Mutating a nanobody against bumblebee phospholipase A2

The target is phospholipase A2 from the bumblebee Bombus pensylvanicus, an enzyme that cleaves phospholipids. The site combines a largely hydrophobic helix face, the N-terminal loop and a more polar patch nearby.

Target sequence: IIYPGTLWCGNGNIANGTNELGLWKETDACCRTHDMCPDIIEAHGSKHGLTNPADYTRLNCECDEEFRHCLHNSGDAVSAAFVGRTYFTILGTQCFRLDYPIVKCKVKSTILRECKEYEFDTNAPQKYQWFDVLSY

Starting nanobody: QVQLVESGGGLVQAGGSLRLSCAASGFTSGPYLVAWFRRAPGKEREFVAYISWDGRLTEYTDSVKGRFTISRDHAKNTVSLQMNSLRPEDTAVYYCAKVGLKGRGLVIYWGQGTRVTVSA

Predicted structure:
């Protein structure tokens, strides 16, 4: 259930404590930090006025972006690329954050159609809403 | 309920070819990917190749690029790995895996593996 050579990259974890890391230490540490995200909406749960329709947990965008950057900086390049491309590019979830209301998507990815840049209504109050994650 | 069954492994001489097949049941609509991993004696499973659920994205580990081809047959709900120009270092148990999302991260459903032995 966990990516081979890691303790934290998968649904749940098999670590003996928060300090234990697997063979691919840098990538595993990225997954550990991501697993500890404090602001989440569980499958079919509601929070911040949003309802998560997915069968998996969706996270505050800050956690997903930190994850993306962490993987790109990992010295365990093969494992990091597999995890990152799978999570962000192939499976393509959404994250949530507080921001000005989205008017439209300005720039879309050429392959997967995820939104890369949004236009906002900066004259309206900010609200929690869903954003596409960037591809890896 | 996701079940993956690998087939096509065997003994082959260096320079030869094998075609591995992965049949899956209980697939839902995407997104997911299907990947091949391998485990050589005494080592961890390592990534070999993947194909996305819609067939549009593929990727290979460097050591197999140009020799292995991953493909998908939507009608038969199977994924194949064509392995050409095999080398003794390709000897391993090959596993098919379905990778998706559950909870906060990836979930991987593993097949039972099929053995590939490449003799010098």
């Amino acid at each position: 259930i966990i990516y081979p050579g890691t303790l934290w990259c998968g649904n749940g974890n098999i670590a003996n404590g928060t300090n234990e890391l697997g063979l691919w230490k840098e990538t595993d540490a990225c997954c550990r930090t991501h697993d500890m995200c404090p602001d989440i909406i569980e499958a079919h749960g509601s929070k911040h006025g949003l309802t998560n329709p997915a069968d998996y947990t969706r996270l505050n965008c800050e956690c997903d972006e930190e994850f993306r950057h962490c993987l790109h900086n990992s010295g365990d390049a093969v494992s990091a690329a597999f995890v990152g491309r799978t999570y962000f590019t192939i499976l393509g979830t959404q994250c949530f954050r507080l921001d000005y209301p989205i008017v439209k998507c300005k720039v879309k990815s050429t392959i997967l159609r995820e939104c890369k840049e949004y236009e906002f209504d900066t004259n309206a109050p900010q609200k929690y809403q869903w954003f596409d994650v960037l591809s890896y | 309920q996701v079940q993956l069954v690998e087939s096509g492994g065997g003994l082959v001489q260096a320079g030869g070819s094998l075609r591995l097949s992965c049949a899956a049941s209980g697939f839902t609509s995407g997104p997911y990917l299907v990947a091949w991993f391998r485990r050589a004696p005494g080592k961890e499973r390592e990534f070999v190749a993947y194909i996305s659920w819609d067939g549009r994205l593929t990727e290979y580990t460097d050591s197999v690029k140009g020799r292995f081809t991953i493909s998908r047959d939507h009608a038969k709900n199977t994924v194949s790995l064509q392995m050409n120009s095999l080398r003794p270092e390709d000897t391993a148990v090959y596993y098919c895996a379905k990778v998706g999302l559950k909870g906060r991260g990836l979930v991987i459903y593993w097949g039972q593996g099929t053995r590939v032995t490449v003799s010098a």

All structures here are predicted, and the binding outcomes are computed from them rather than measured. Numbering runs sequentially along each chain and follows no antibody scheme.

At the start, binder Leu33, Tyr50, Leu101 and Leu106 cover the target helix bearing Thr86, Tyr87, Ile90 and Leu91. The framework meets target Tyr3, Pro4 and Phe82, while the CDR3 loop reaches target Asn11, Asp35 and Thr57. Each nanobody mutant is made from and compared with the reference, the best design so far.

Problem: What does Arg104Ser in CDR3 do?

Solution: Predicted affinity holds steady, and the reference stays. Arginine hydrogen-bonds to the backbone of target Asp35 and Cys37 and lies against Asp35, Ile40 and Thr57. Serine instead bonds to target His34 and Asp35 and touches Leu59. The pose shifts and some framework contacts go, in what appears to be an even trade.

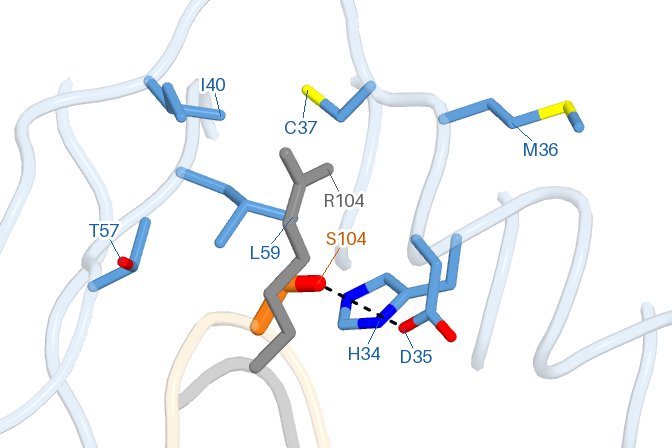
Arg104Ser, with the old side chain gray, the new one orange, and target residues including His34, Asp35 and Thr57 blue. Each close-up shows one of several predicted models, with close polar atoms joined by dashes; the text counts only contacts that most of the models share.

Problem: How does Val107Leu, one carbon larger, fare in CDR3?

Solution: Predicted affinity falls. Valine only grazes target Ile1, whereas leucine reaches target Leu7 in a shifted pose. Binder Phe37 loses target Tyr3 and binder Arg45 loses target Pro4, so the new contact probably comes at the framework's expense.

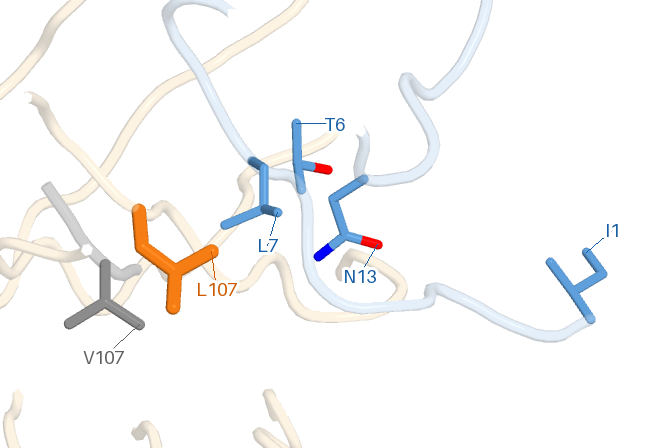
Val107Leu with target Ile1, Thr6, Leu7 and Asn13.

Problem: What follows when Leu106Asn puts an amide into CDR3?

Solution: The mutant's predicted affinity falls. The backbone hydrogen bond to target Asn11 and the packing against Thr86 survive, but contact with target Tyr87 is lost. That aromatic ring likely suits a hydrophobic neighbor better than a polar one of similar size.

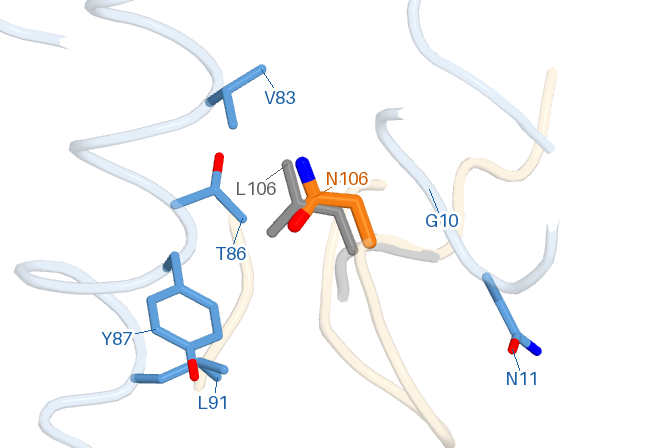
Leu106Asn with target Asn11, Thr86 and Tyr87.

Problem: What comes of Leu57Phe/Arg104Ser, in CDR2 and CDR3?

Solution: Predicted affinity is about the same, and neither mutation is kept. Phenylalanine retains leucine's contact with target Ile90 and adds Thr89 and Leu112, while serine again bonds to target His34 and Asp35. Binder Glu59 stops packing against target Arg85, and the broader CDR2 contact yields no net gain.

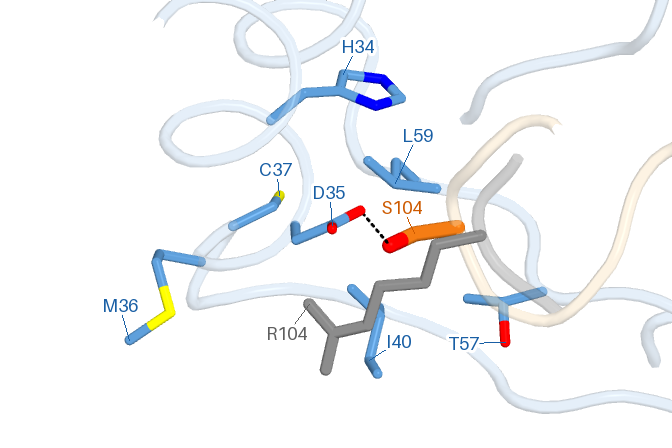
The Arg104Ser mutation of this pair, with target His34, Asp35, Thr57 and Leu59.

Problem: How does the design respond to Ile108Phe, late in CDR3?

Solution: Predicted affinity rises, and this mutant becomes the reference. Isoleucine scarcely reaches target Ile1, Ile2 and Tyr3, but phenylalanine rests against all three and Phe82. Binder Ala35 and Tyr50 also gain contact with target Phe82. The ring plausibly fills a hydrophobic space between the target's N-terminus and the helix.

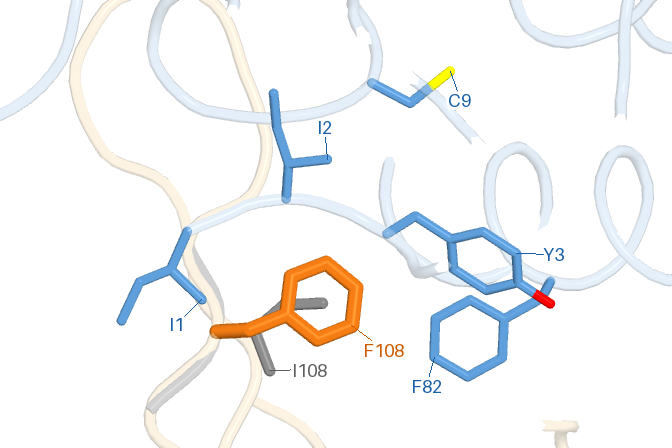
Ile108Phe with target Ile1, Ile2, Tyr3 and Phe82.

Problem: Lys102His/Arg104Ser replaces two basic CDR3 residues. What is the result?

Solution: Predicted affinity hardly moves, so the reference stands. Histidine lies against target Asn11 as lysine does, and serine exchanges arginine's hydrogen bonds for its own to target His34 and Asp35. The two positive charges seem dispensable here.

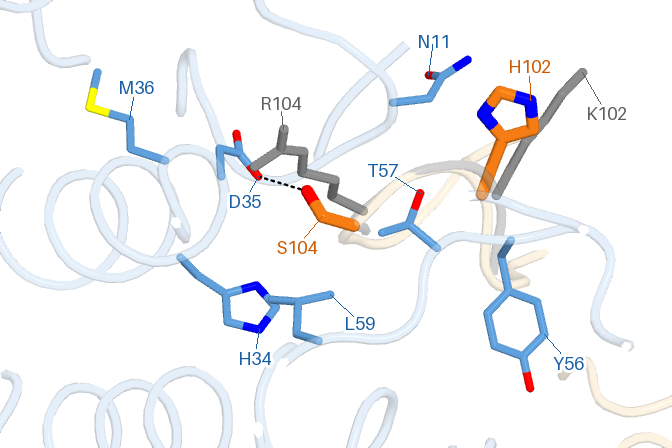
Lys102His/Arg104Ser with target Asn11, His34, Asp35 and Leu59.

Problem: What happens with Phe108Gln in CDR3?

Solution: Predicted affinity falls. Of the ring's target partners, glutamine keeps only Ile2 and gives up Ile1, Tyr3 and Phe82. The pose shifts, and binder Leu33 leaves target Thr86. A flexible amide apparently cannot seat the nanobody as the ring does.

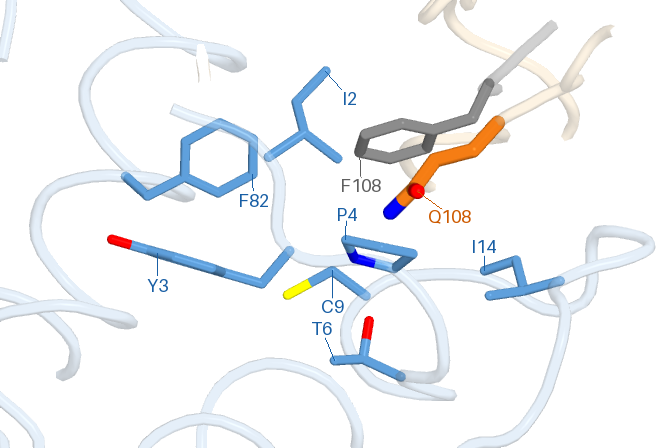
Phe108Gln with target Ile2, Tyr3 and Phe82.

Problem: Gly100Val adds a side chain in CDR3. What is its effect?

Solution: Predicted affinity stays level, and glycine is retained. Either residue only brushes target Leu91. Nearby, binder Gly103 gains hydrogen bonds while binder Arg104 lets go of target Asp35, changes that may cancel.

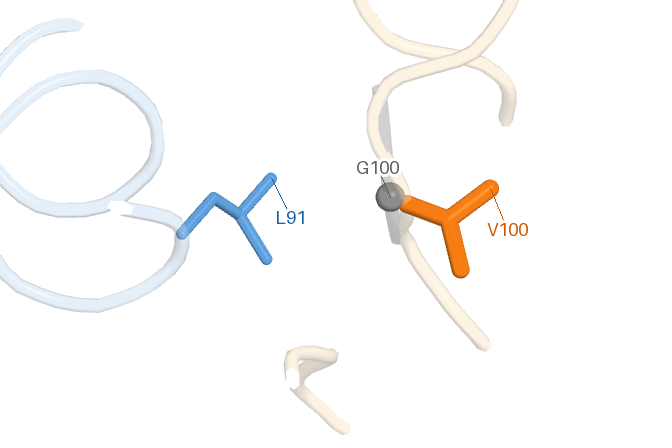
Gly100Val with target Leu91.

Problem: How does Arg56Ile in CDR2 compare with the reference?

Solution: Their predicted affinities are similar, and arginine stays. It hydrogen-bonds to the backbone of target Ile111 but also sits near the positive target Arg113. Isoleucine makes no lasting contact, so relief from repulsion may offset the lost bond.

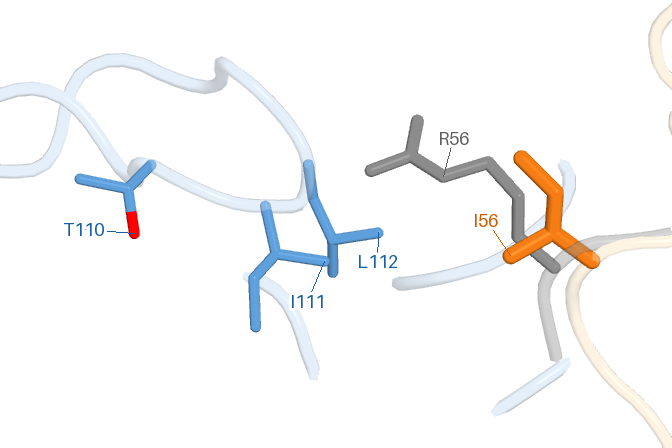
Arg56Ile with target Thr110, Ile111 and Leu112.

Problem: What about the smaller Arg56Val at the same position?

Solution: Predicted affinity is again unchanged, as is the reference. Valine also gives up the bond to target Ile111 and finds no stable partner. Together, these mutants suggest that position 56 contributes little on balance.

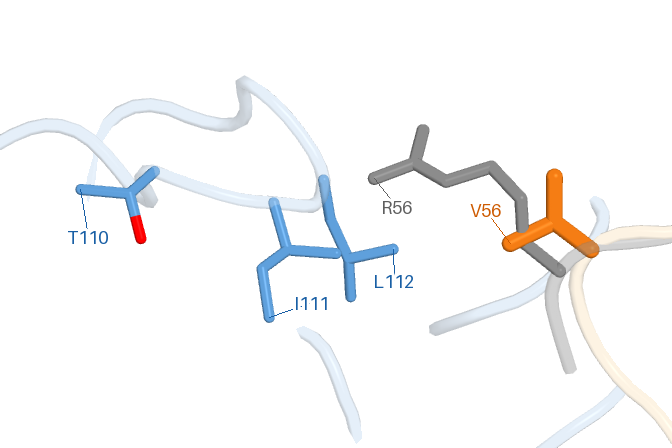
Arg56Val with target Thr110, Ile111 and Leu112.

Problem: What does Arg104Pro do in CDR3?

Solution: Predicted affinity rises slightly, and proline joins Phe108 in the reference. Arginine's hydrogen bonds give way to packing against target Asp35 and Leu59, and the backbone bond to target Thr57 passes from binder Gly103 to Lys102. Since serine is neutral here, the small gain may reflect proline's restraint of the loop more than the removal of arginine.

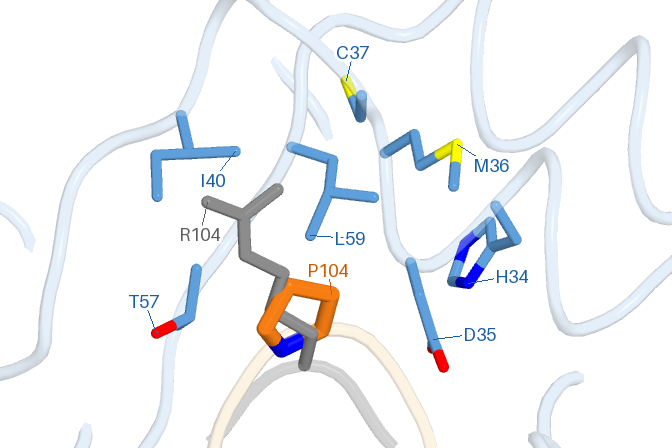
Arg104Pro with target Asp35, Thr57 and Leu59.

Problem: How does trimming CDR3 with Val107Ala turn out?

Solution: Predicted affinity is essentially unaltered, and valine remains. In this reference valine leans on target Asn11, which alanine hardly reaches. That contact seems to be worth little, and the position tolerates shrinking better than it does the earlier enlargement to leucine.

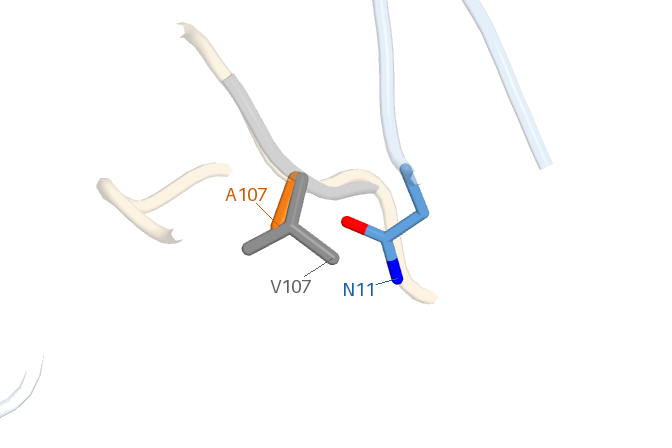
Val107Ala with target Asn11.

Problem: What results from Pro31Lys/Leu57Phe, in CDR1 and CDR2?

Solution: Predicted affinity rises, and both mutations enter the reference. Lysine touches target Leu91 as proline does, while phenylalanine keeps target Ile90 and adds Leu112. Wider hydrophobic coverage may help, but Leu57Phe gives no gain when paired with Arg104Ser and Pro31Lys is not tried alone, so neither can take the credit.

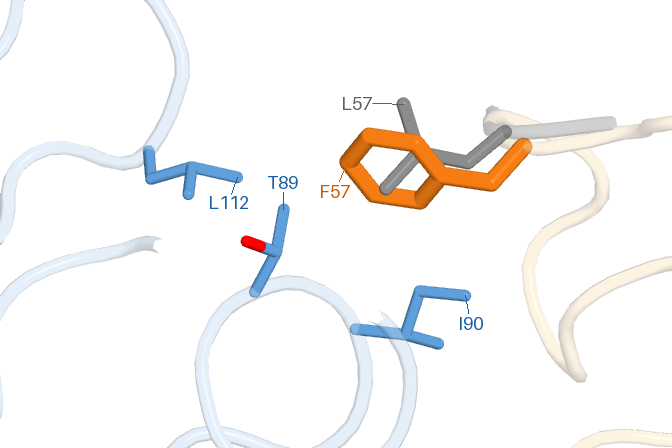
The Leu57Phe mutation of this pair, with target Thr89, Ile90 and Leu112.

Problem: Pro104Tyr brings an aromatic ring into CDR3. How does it fare?

Solution: Predicted affinity falls. Tyrosine keeps proline's current target partners, Asp35, Thr57 and Leu59, adds Ile40 and bonds to His34 through its own backbone. However, binder Lys102 loses its backbone bond to target Thr57, and binder Leu106 leaves target Val83. Loop shape may matter more than extra local contact.

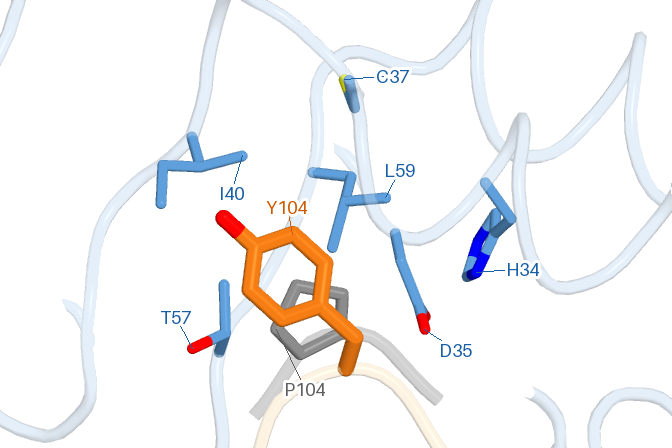
Pro104Tyr with target His34, Asp35, Ile40, Thr57 and Leu59.

Problem: What is the effect of Tyr32Met/Gly105Thr, in CDR1 and CDR3?

Solution: Predicted affinity falls sharply. Position 32 only skims target Leu91 with either side chain. Glycine lightly touches target His34 and Tyr87, whereas threonine bonds to the backbone of target Gly10. The pose shifts, parting binder Lys31, Phe57 and Lys102 from their packing or bonding with target Leu91, Ile90 and Thr57, respectively. The loop may need glycine's small size or backbone freedom, though the two mutations cannot be separated.

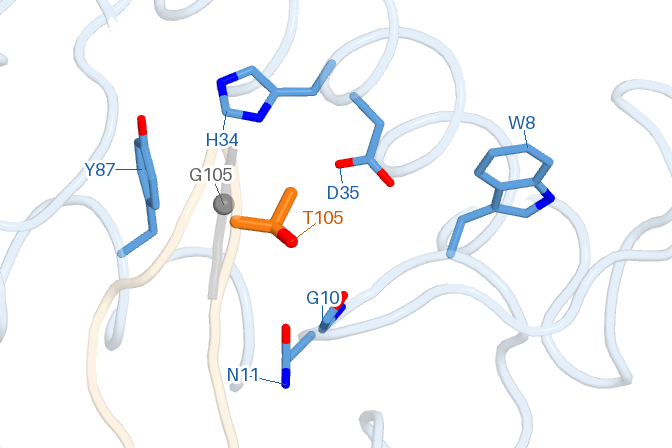
The Gly105Thr mutation of this pair, with target Gly10, His34 and Tyr87.

Problem: What happens when Pro104Arg restores the original CDR3 residue?

Solution: With arginine back, predicted affinity falls. It recovers its bonds to the backbone of target Asp35 and Cys37, but proline's contact with target Leu59 goes, as does the bond from binder Lys102 to target Thr57. Tyrosine loses that bond too, which supports the idea that proline holds a favorable loop shape.

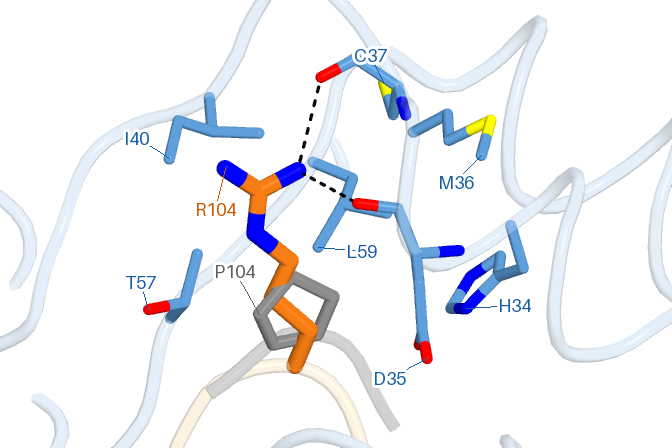
Pro104Arg with target Asp35, Cys37, Thr57 and Leu59.

Problem: How does Glu59Trp in CDR2 affect the design?

Solution: Predicted affinity shows no clear change, so glutamate stays. Its salt bridge with target Arg85 is replaced by tryptophan packing across target Val78, Ala81, Phe82 and Arg85. Charge pairing and broad nonpolar contact appear to be of similar value here.

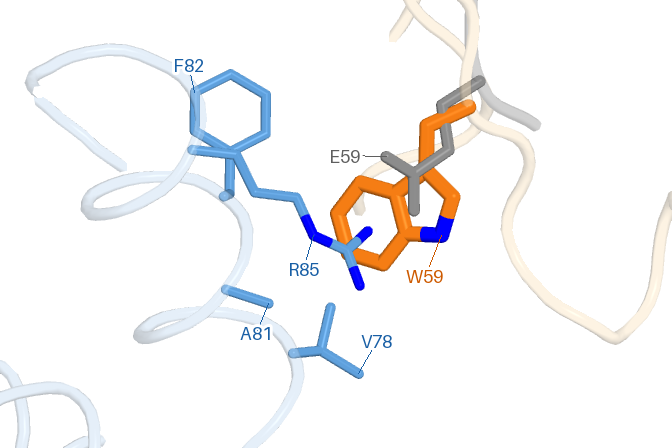
Glu59Trp with target Val78, Ala81, Phe82 and Arg85.

Problem: Val107Ala/Phe108Ser shrinks two CDR3 neighbors. What follows?

Solution: Predicted affinity remains about level, and the reference is kept. Alanine loosens contact with target Asn11, and the ring's packing against target Ile2, Tyr3 and Phe82 disappears. Serine, however, bonds to the backbone of target Ile1 and, through its own backbone, to Asn11, while binder Val99 and Leu106 move onto target Ile2. This rearrangement may compensate in a way glutamine does not, although serine is untested alone.

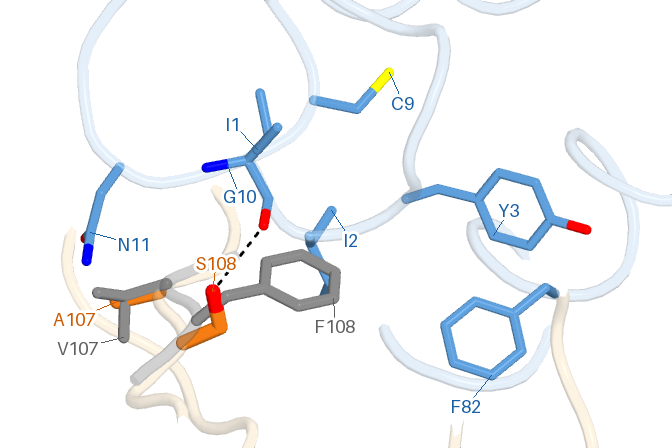
Val107Ala/Phe108Ser with target Ile1, Ile2, Tyr3, Asn11 and Phe82.

Problem: What does Gly103Ser do in CDR3?

Solution: Predicted affinity falls. Glycine makes only faint contact with target Thr57, whereas serine hydrogen-bonds to it, so the contacts do not explain the loss. The loop may prefer a backbone geometry that comes more easily to glycine.

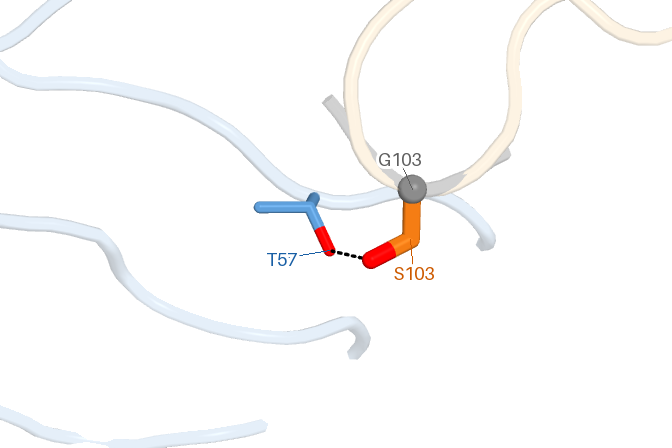
Gly103Ser with target Thr57.

The best design overall is Pro31Lys/Leu57Phe/Arg104Pro/Ile108Phe. Its predicted affinity is far above that of the starting nanobody, and its interface is modelled with confidence.

Final sequence: QVQLVESGGGLVQAGGSLRLSCAASGFTSGKYLVAWFRRAPGKEREFVAYISWDGRFTEYTDSVKGRFTISRDHAKNTVSLQMNSLRPEDTAVYYCAKVGLKGPGLVFYWGQGTRVTVSA

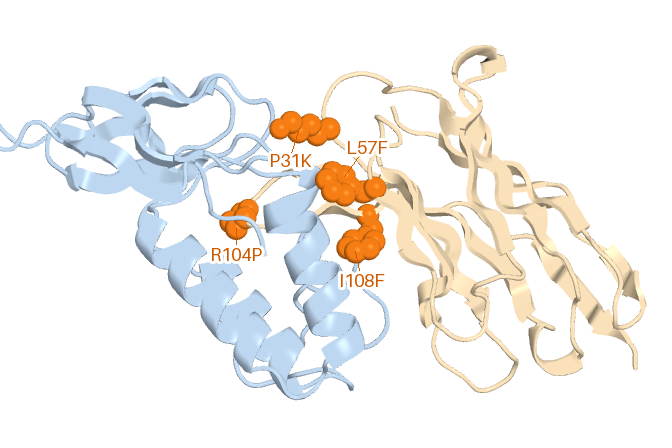
The final complex, with the target pale blue, the binder pale orange and the side chains that differ from the start as orange spheres.

The predictions favor a binder that covers the target helix with hydrophobic side chains. Binder Leu33, Tyr50, Trp53 and Phe57 surround target Ile90, while binder Leu101 and Leu106 meet target Tyr87. Binder Lys31, against target Leu91, is favored together with Phe57. On the framework side, Phe37, Arg45, Phe47 and Trp110 cover the target's N-terminal residues and Phe82. Phenylalanine at binder position 108 bridges those two surfaces and gives the clearest gain from a single mutation, although serine paired with Ala107 can match it.

At the polar patch, the predictions favor proline at binder position 104, against target Asp35, Thr57 and Leu59, in a loop that makes backbone hydrogen bonds to target Thr57 and Asn11. There is more freedom at binder positions 56, 59, 100 and 102, where the replacements tried make little difference.

The predictions favor keeping glycine at binder position 103 and avoiding tyrosine or arginine at 104, asparagine at 106, leucine at 107, glutamine at 108 and the Tyr32Met/Gly105Thr pair. Against this target, an added contact or hydrogen bond often brings no predicted gain, particularly when it disturbs the rest of CDR3 or the seating of the nanobody.